Client: A phenylalanine on a helix of RimP, the ribosome maturation factor from Cytophagales, stands out in the site my nanobody faces. I have the target and a starting design.

Target: MEVKTIVDELREKGRVCVLDGSGKPVELIVPEHFQDKDDSQAIFLLVDLFQIRALAGQFSEIALDIIEFATKPTVYTSWASDLLKKGPIHVEKVKFSILKKGFWNNIVFSFSRPLVVQHGKKEEAIGSVSEKFPLFQGEVKKLFLSAEGDVKIGE

Starting nanobody: QVQLVESGGGLVQAGGSLRLSCTASGRTFGINLMAWFRQAPGKEREFLATVRWESGSAYYMDSVKGRFTISRDKGKNTVYLQMDSLKPEDTAVYYCTAYEISGDFKQYWGQGTQVTVSS

Here is the predicted structure of the unmutated complex.
């Protein structure tokens, strides 16, 4: 499937499920379409550092540098902003990632706003793409970023 | 492994100056950032300043901006914190940190050096 086809589905229906390069169902959701039945620990996909301020309440410059220097797939957890009204929040925290390159990053870039990603259902997939979804592979870093500049390593 | 050793702490009168040093040793090739934190008795640890290792670009928290200067000497594997116009509220243990971010994430802490500012 093409990036444009996926973005068009997101704009029309607010959600889309596709199979990745491994056959894993990946569901993308426009934050305004995120529902109570969805995964409260789903991940915001961002294209740049400016989008972080809409999600996280307190964020230090050292945390921004850490995100900028990261070269491997990483999921960040931080305290959710009081301004965040739609999307996954779990125990007052938000998860996010910046993919920085590749097919999946091009979807978020072309949509021009943060998207939510979760594991989808194969029966709901409308097609497939050749690239594996980076955050659903085995070796993904998990970091908690505190307001004090502490960084805690997850699993 | 990277070891960090701080030095330059001590007792100084209000309005005085100190220069802290932190020297990194061991396998230091992968360091991307170095930073200074402090912790006063009974308080949470406070981030102060960071410097990007390759470019030397620095960032400061508002509480120390204009009074403290972070810098680094790549040849000596050393980061500095020049502290001017010291106040009694600057009394704390000062910690150096280093970050390897590219590749596997690693964070290193020094042992800390005491700074005491008398009124």
């Amino acid at each position: 499937m093409e990036v444009k086809t996926i973005v068009d589905e997101l704009r029309e229906k607010g959600r889309v499920c596709v199979l990745d390069g491994s056959g894993k169902p990946v569901e993308l959701i426009v934050p305004e379409h995120f529902q109570d039945k969805d995964d409260s620990q789903a991940i915001f996909l961002l294209v740049d550092l400016f989008q972080i301020r809409a999600l996280a309440g307190q964020f230090s410059e050292i945390a921004l540098d850490i995100i900028e220097f990261a070269t491997k797939p990483t999921v960040y957890t931080s305290w959710a902003s009081d301004l965040l009204k739609k999307g996954p929040i779990h125990v007052e925290k938000v998860k996010f990632s910046i993919l920085k390159k590749g097919f999946w990053n091009n979807i978020v870039f072309s949509f021009s706003r943060p998207l939510v990603v979760q594991h989808g259902k194969k029966e709901e997939a409308i097609g497939s793409v050749s690239e594996k979804f980076p955050l659903f592979q085995g070796e993904v870093k998990k970091l908690f970023l505190s307001a004090e500049g502490d960084v805690k390593i997850g699993e | 492994q990277v070891q960090l050793v701080e030095s330059g702490g001590g007792l100084v009168q209000a309005g005085g100056s100190l220069r802290l040093s932190c020297t990194a040793s061991g396998r230091t090739f992968g360091i991307n950032l170095m930073a200074w934190f402090r912790q006063a008795p009974g308080k949470e640890r406070e981030f102060l300043a960071t410097v990007r290792w390759e470019s030397g670009s620095a960032y400061y928290m508002d509480s120390v901006k204009g009074r403290f200067t972070i810098s680094r000497d790549k040849g000596k594997n050393t980061v500095y914190l020049q502290m001017d116009s010291l106040k009694p509220e600057d009394t704390a243990v000062y910690y150096c940190t280093a970050y390897e971010i590219s590749g596997d994430f690693k964070q290193y802490w020094g042992q800390g050096t005491q700074v005491t500012v008398s009124s």

What surrounds that ring?

Consultant: The target's Phe69 shares its helix with hydrophobic Ile62 and Ile66 and acidic Glu61 and Asp65. A loop follows with Ala70, Thr71 and Lys72, and nearby strands supply Lys141, Leu143, Val151 and Ile153. Numbering is sequential along each chain, with no antibody scheme. All structures and binding outcomes here are computed, and none is measured.

Client: With the starting design as the parent sequence, what does p.Asp104Tyr in CDR3 do?

Consultant: The modelled interaction gets much weaker. The binder's Asp104 forms a salt bridge with the target's Lys72, which neutral tyrosine cannot replace. Lost charge and added bulk may both matter, though the variant has no reliable pose to check.

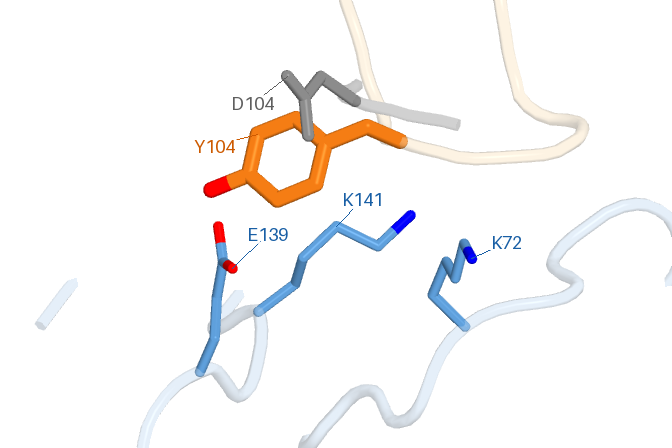
The binder's p.Asp104Tyr near target Lys72, Glu139 and Lys141, with the old side chain gray, the new one orange and target residues blue. In every panel, a dashed line is a polar contact in that particular model; a bond that most other predictions lack is treated as absent in the text.

Client: What about p.Tyr99Glu, also in CDR3?

Consultant: Predicted binding falls sharply. Tyr99 rests against the target's Ile62, Ile66 and Val151. The variant's placement is uncertain, but a carboxylate there would probably give up water without finding a partner.

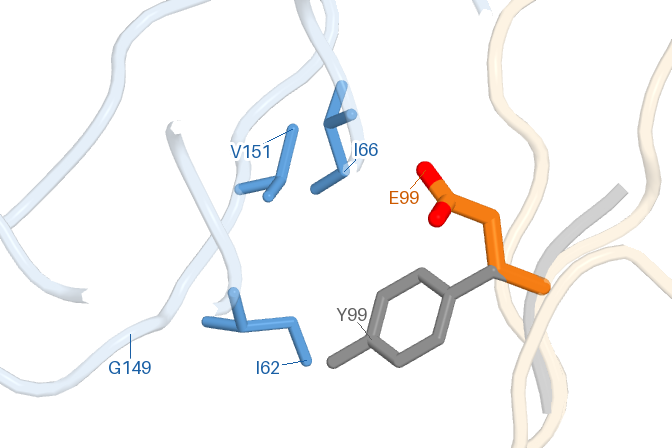
The p.Tyr99Glu variant laid onto the parent's pose, with target Ile62, Ile66 and Val151.

Client: And the opposite charge, p.Tyr99Arg?

Consultant: It also makes the modelled interaction far weaker, with no dependable pose. Since both charges fare badly, I infer that this hydrophobic patch prefers the broad, uncharged ring.

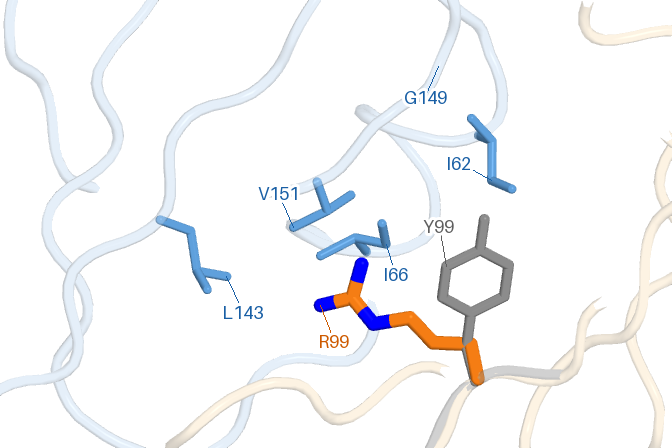
The p.Tyr99Arg variant laid onto the parent's pose, with target Ile62, Ile66, Leu143 and Val151.

Client: How does p.Ala35Leu in CDR1 fare?

Consultant: The modelled interaction is about unchanged, so the parent stays. Ala35 only grazes the target's Ile62, whereas leucine packs against it. Meanwhile, the binder's framework Phe37 loses contact with target Gly149, and its Arg52 loses a salt bridge to target Glu68. Those losses may cancel the gain.

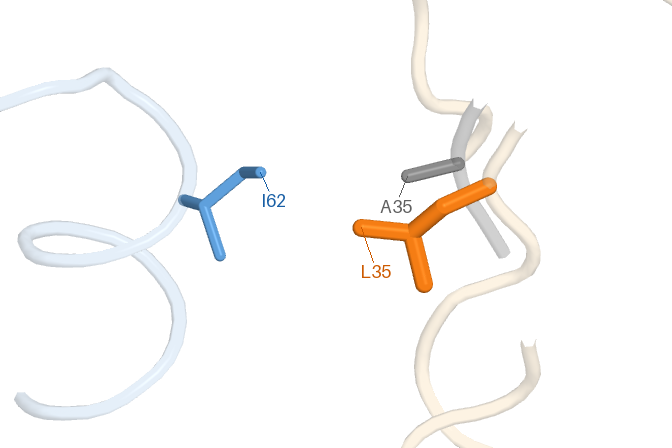
The binder's p.Ala35Leu beside target Ile62.

Client: What happens with p.Ile101Val in CDR3?

Consultant: The modelled interaction is plainly weaker. Ile101 nestles against the target's Ile66, Phe69 and Ala70. Valine is one carbon shorter and may leave that space underfilled, though its pose is too uncertain to tell.

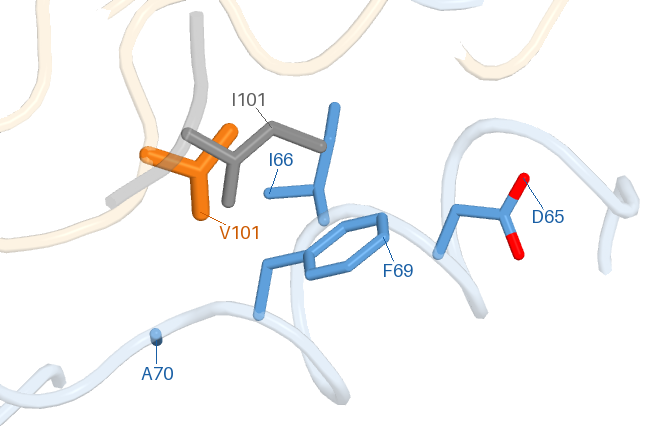
The binder's p.Ile101Val among target Asp65, Ile66, Phe69 and Ala70.

Client: And p.Asn32Phe in CDR1?

Consultant: That brings a large drop in predicted binding. Asn32 lies against the target's Phe69. Two aromatic rings can pair well, but no trustworthy pose emerges. The binder's Leu33, Arg52 and Ile101 already touch Phe69, so another ring may not fit.

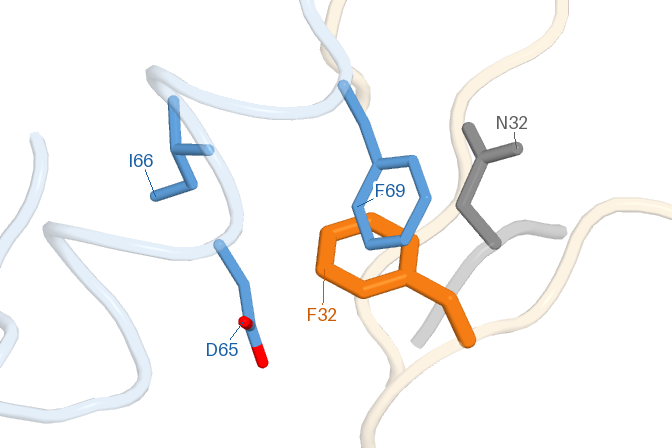
The binder's p.Asn32Phe near target Asp65, Ile66 and Phe69.

Client: Back in CDR3, what does p.Phe105Thr give?

Consultant: A clearly weaker modelled interaction. The binder's Phe105 sits between the target's helix and strands, contacting Ile66, Leu143, Val151 and Ile153. Small, polar threonine presumably covers little of that surface, although the variant cannot be placed with confidence.

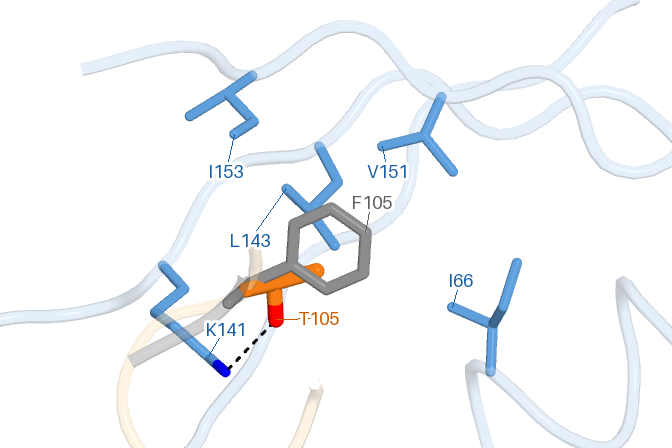
The binder's p.Phe105Thr with target Ile66, Leu143, Val151 and Ile153.

Client: How about p.Phe105Leu?

Consultant: The modelled interaction weakens greatly, and the pose is again doubtful. Leucine is hydrophobic but branched, so it may not reproduce the flat ring's fit. The contacts don't explain why it fares worse than threonine.

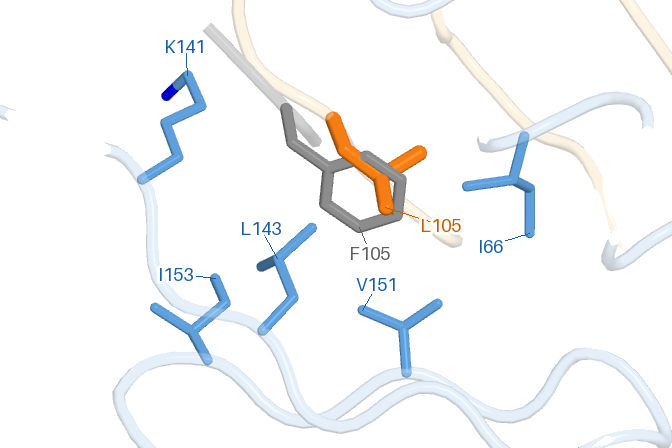
The binder's p.Phe105Leu with target Ile66, Leu143, Val151 and Ile153.

Client: And p.Phe105Trp?

Consultant: Predicted binding is far weaker here too, without a credible pose. Tryptophan keeps the aromatic character but is larger. Together, these substitutions suggest that the hollow suits phenylalanine's particular size and shape. The parent sequence is still the starting design.

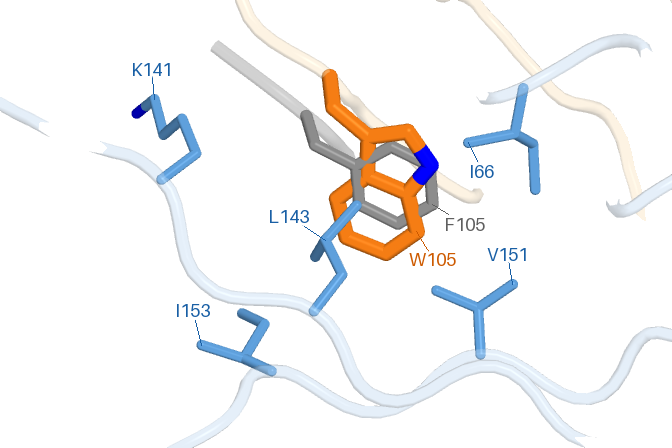
The binder's p.Phe105Trp with target Ile66, Leu143, Val151 and Ile153.

Client: What does p.Arg52Tyr do in CDR2?

Consultant: It makes the modelled interaction much weaker. Arg52 forms salt bridges with the target's Asp65 and Glu68 while leaning on Phe69. Tyrosine might keep the ring contact, but has no positive charge for the acids. That is a likely cause, though the variant's geometry is unresolved.

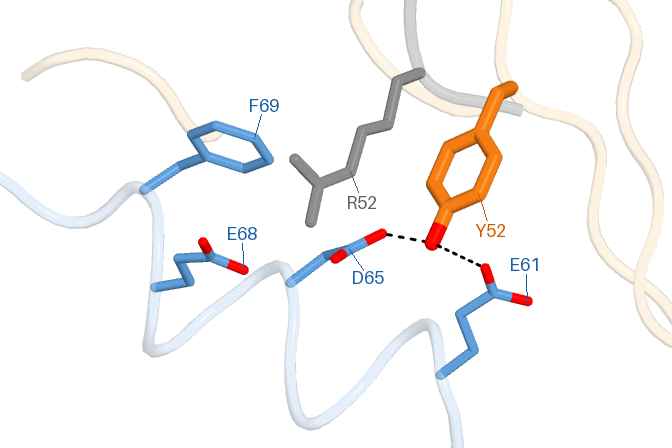
The binder's p.Arg52Tyr facing target Glu61, Asp65, Glu68 and Phe69.

Client: And p.Gln107Tyr in CDR3?

Consultant: The modelled interaction loses a great deal of strength, and no convincing pose appears. Gln107 only brushes the target's Val151, so its contacts offer little explanation. A bulky ring might disturb the CDR3 loop.

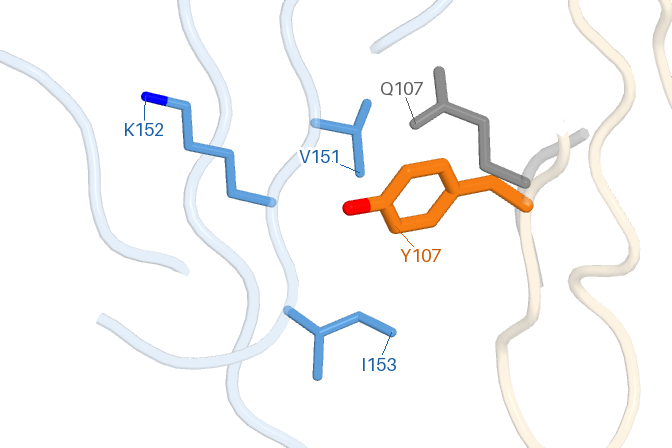
The binder's p.Gln107Tyr near target Val151, Lys152 and Ile153.

Client: What comes of p.Gly103Glu in the same loop?

Consultant: The modelled interaction gets clearly stronger, and this variant becomes the parent sequence. Gly103 offers only a backbone hydrogen bond to the target's Thr71. Glutamate hydrogen-bonds to Thr71 and forms a salt bridge with Lys72, while the binder's Ser102 gains a backbone-to-backbone bond with Thr71. Asp104 gives up its own bridge to Lys72, and Phe37 leaves target Gly149. The longer acid may reach the lysine from a better position and help seat the loop.

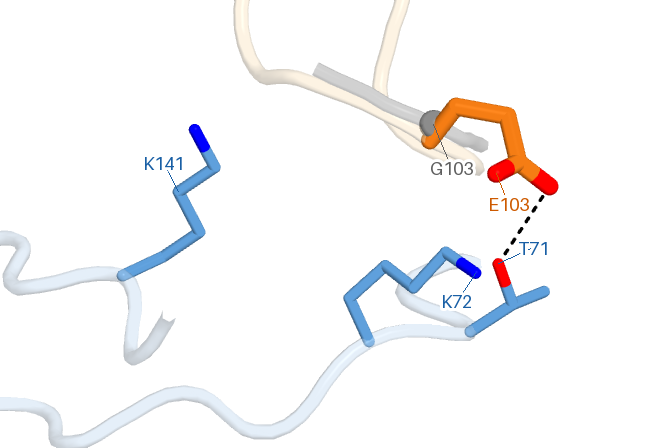
The binder's p.Gly103Glu with target Thr71, Lys72 and Lys141.

Client: On that parent, how does p.Ala35Ser in CDR1 fare?

Consultant: The modelled interaction becomes much stronger, so the parent sequence now carries p.Ala35Ser + p.Gly103Glu. Like alanine, serine hardly reaches the target's Ile62. The differences lie elsewhere: the binder's Tyr59 in CDR2 now packs against Ile62 and Asp65 and hydrogen-bonds to Asp65, while Arg52 loses its bridge to Glu68. Leucine's closer contact brings no predicted gain, so I suspect serine acts indirectly, by letting neighbouring residues settle differently. Its own contacts don't show how.

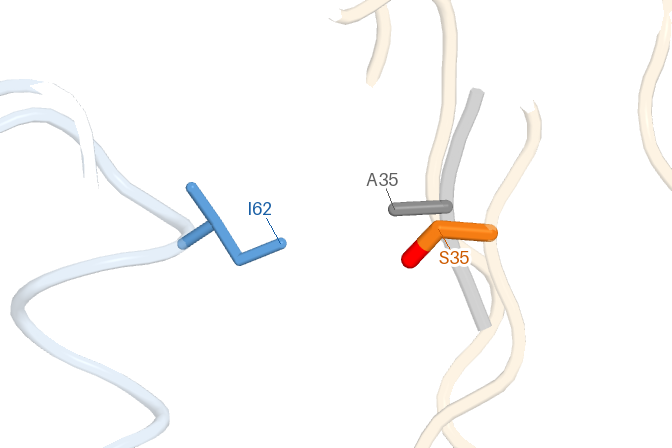
The binder's p.Ala35Ser beside target Ile62.

Client: What about p.Tyr99His in CDR3?

Consultant: Predicted binding drops steeply, and the parent stands. In this parent, Tyr99 packs against the target's Ile62. Histidine keeps a ring, but a smaller and more polar one, and yields no reliable pose. As with glutamate and arginine, the likely problem is a poor match to a hydrophobic surface.

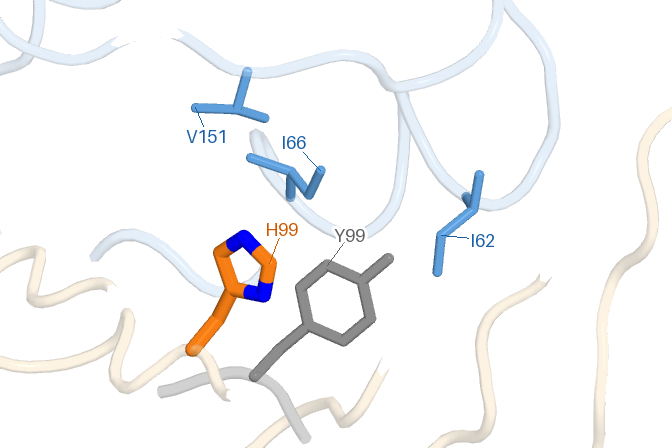
The binder's p.Tyr99His near target Ile62, Ile66 and Val151.

Client: And p.Ser102Pro in CDR3?

Consultant: The modelled interaction gets far weaker, so the mutation is not kept. Ser102 hydrogen-bonds to the backbone of the target's Phe69 and uses its own backbone to bond with Thr71. Proline keeps backbone bonds to Thr71, packs against it and adds a backbone bond with Lys72, but loses the bond to Phe69.

Elsewhere, the binder's Phe47 and Phe105 gain contacts with target Gly149 and Lys141, respectively. However, Arg52 leaves Phe69, and Tyr59 loses its hold on Asp65. The rigid proline may shift the binder off the helix, at a cost the new contacts don't repay.

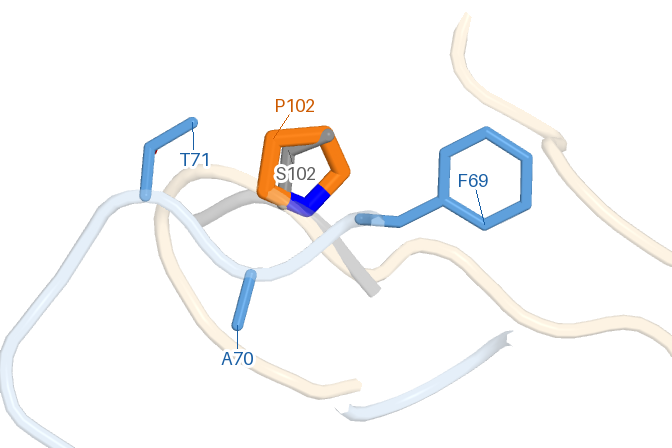
The binder's p.Ser102Pro against target Phe69, Ala70 and Thr71.

Client: Which design comes out best overall?

Consultant: The one with p.Ala35Ser + p.Gly103Glu. Its modelled interaction is far stronger than the starting design's, and its interface is predicted with confidence.

Final nanobody: QVQLVESGGGLVQAGGSLRLSCTASGRTFGINLMSWFRQAPGKEREFLATVRWESGSAYYMDSVKGRFTISRDKGKNTVYLQMDSLKPEDTAVYYCTAYEISEDFKQYWGQGTQVTVSS

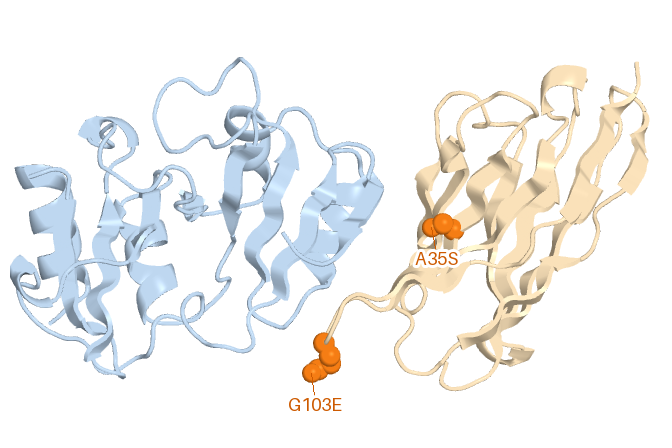
The final complex, with the target pale blue, the binder pale orange, and the Ser35 and Glu103 side chains as orange spheres.

Client: So what does this target want from a binder?

Consultant: The predictions favor closely fitted hydrophobic side chains at the centre. The binder's Phe105 meets the target's Ile66, Leu143 and Val151, its Ile101 meets Ile66, Phe69 and Ala70, and its Tyr99 and framework Phe47 cover Ile62. Asn32 and Leu33 of the binder flank the target's Phe69.

Around that centre, they favor complementary charges and hydrogen bonds. In the final design, the binder's Arg52 pairs with the helix's Glu61 and Asp65, and its Tyr59 also bonds to Asp65. The binder's acidic Glu103 and Asp104 meet the target's Lys72 and Lys141, respectively, while its Ser102 bonds along Phe69 and Thr71. Small, polar serine is preferred at binder position 35.

In the binder, the predictions argue against charged or more polar replacements for Tyr99, shortening Ile101, or resizing Phe105. They also disfavor tyrosine in place of the charges at 52 and 104, aromatic bulk at 32 or 107, and proline at 102.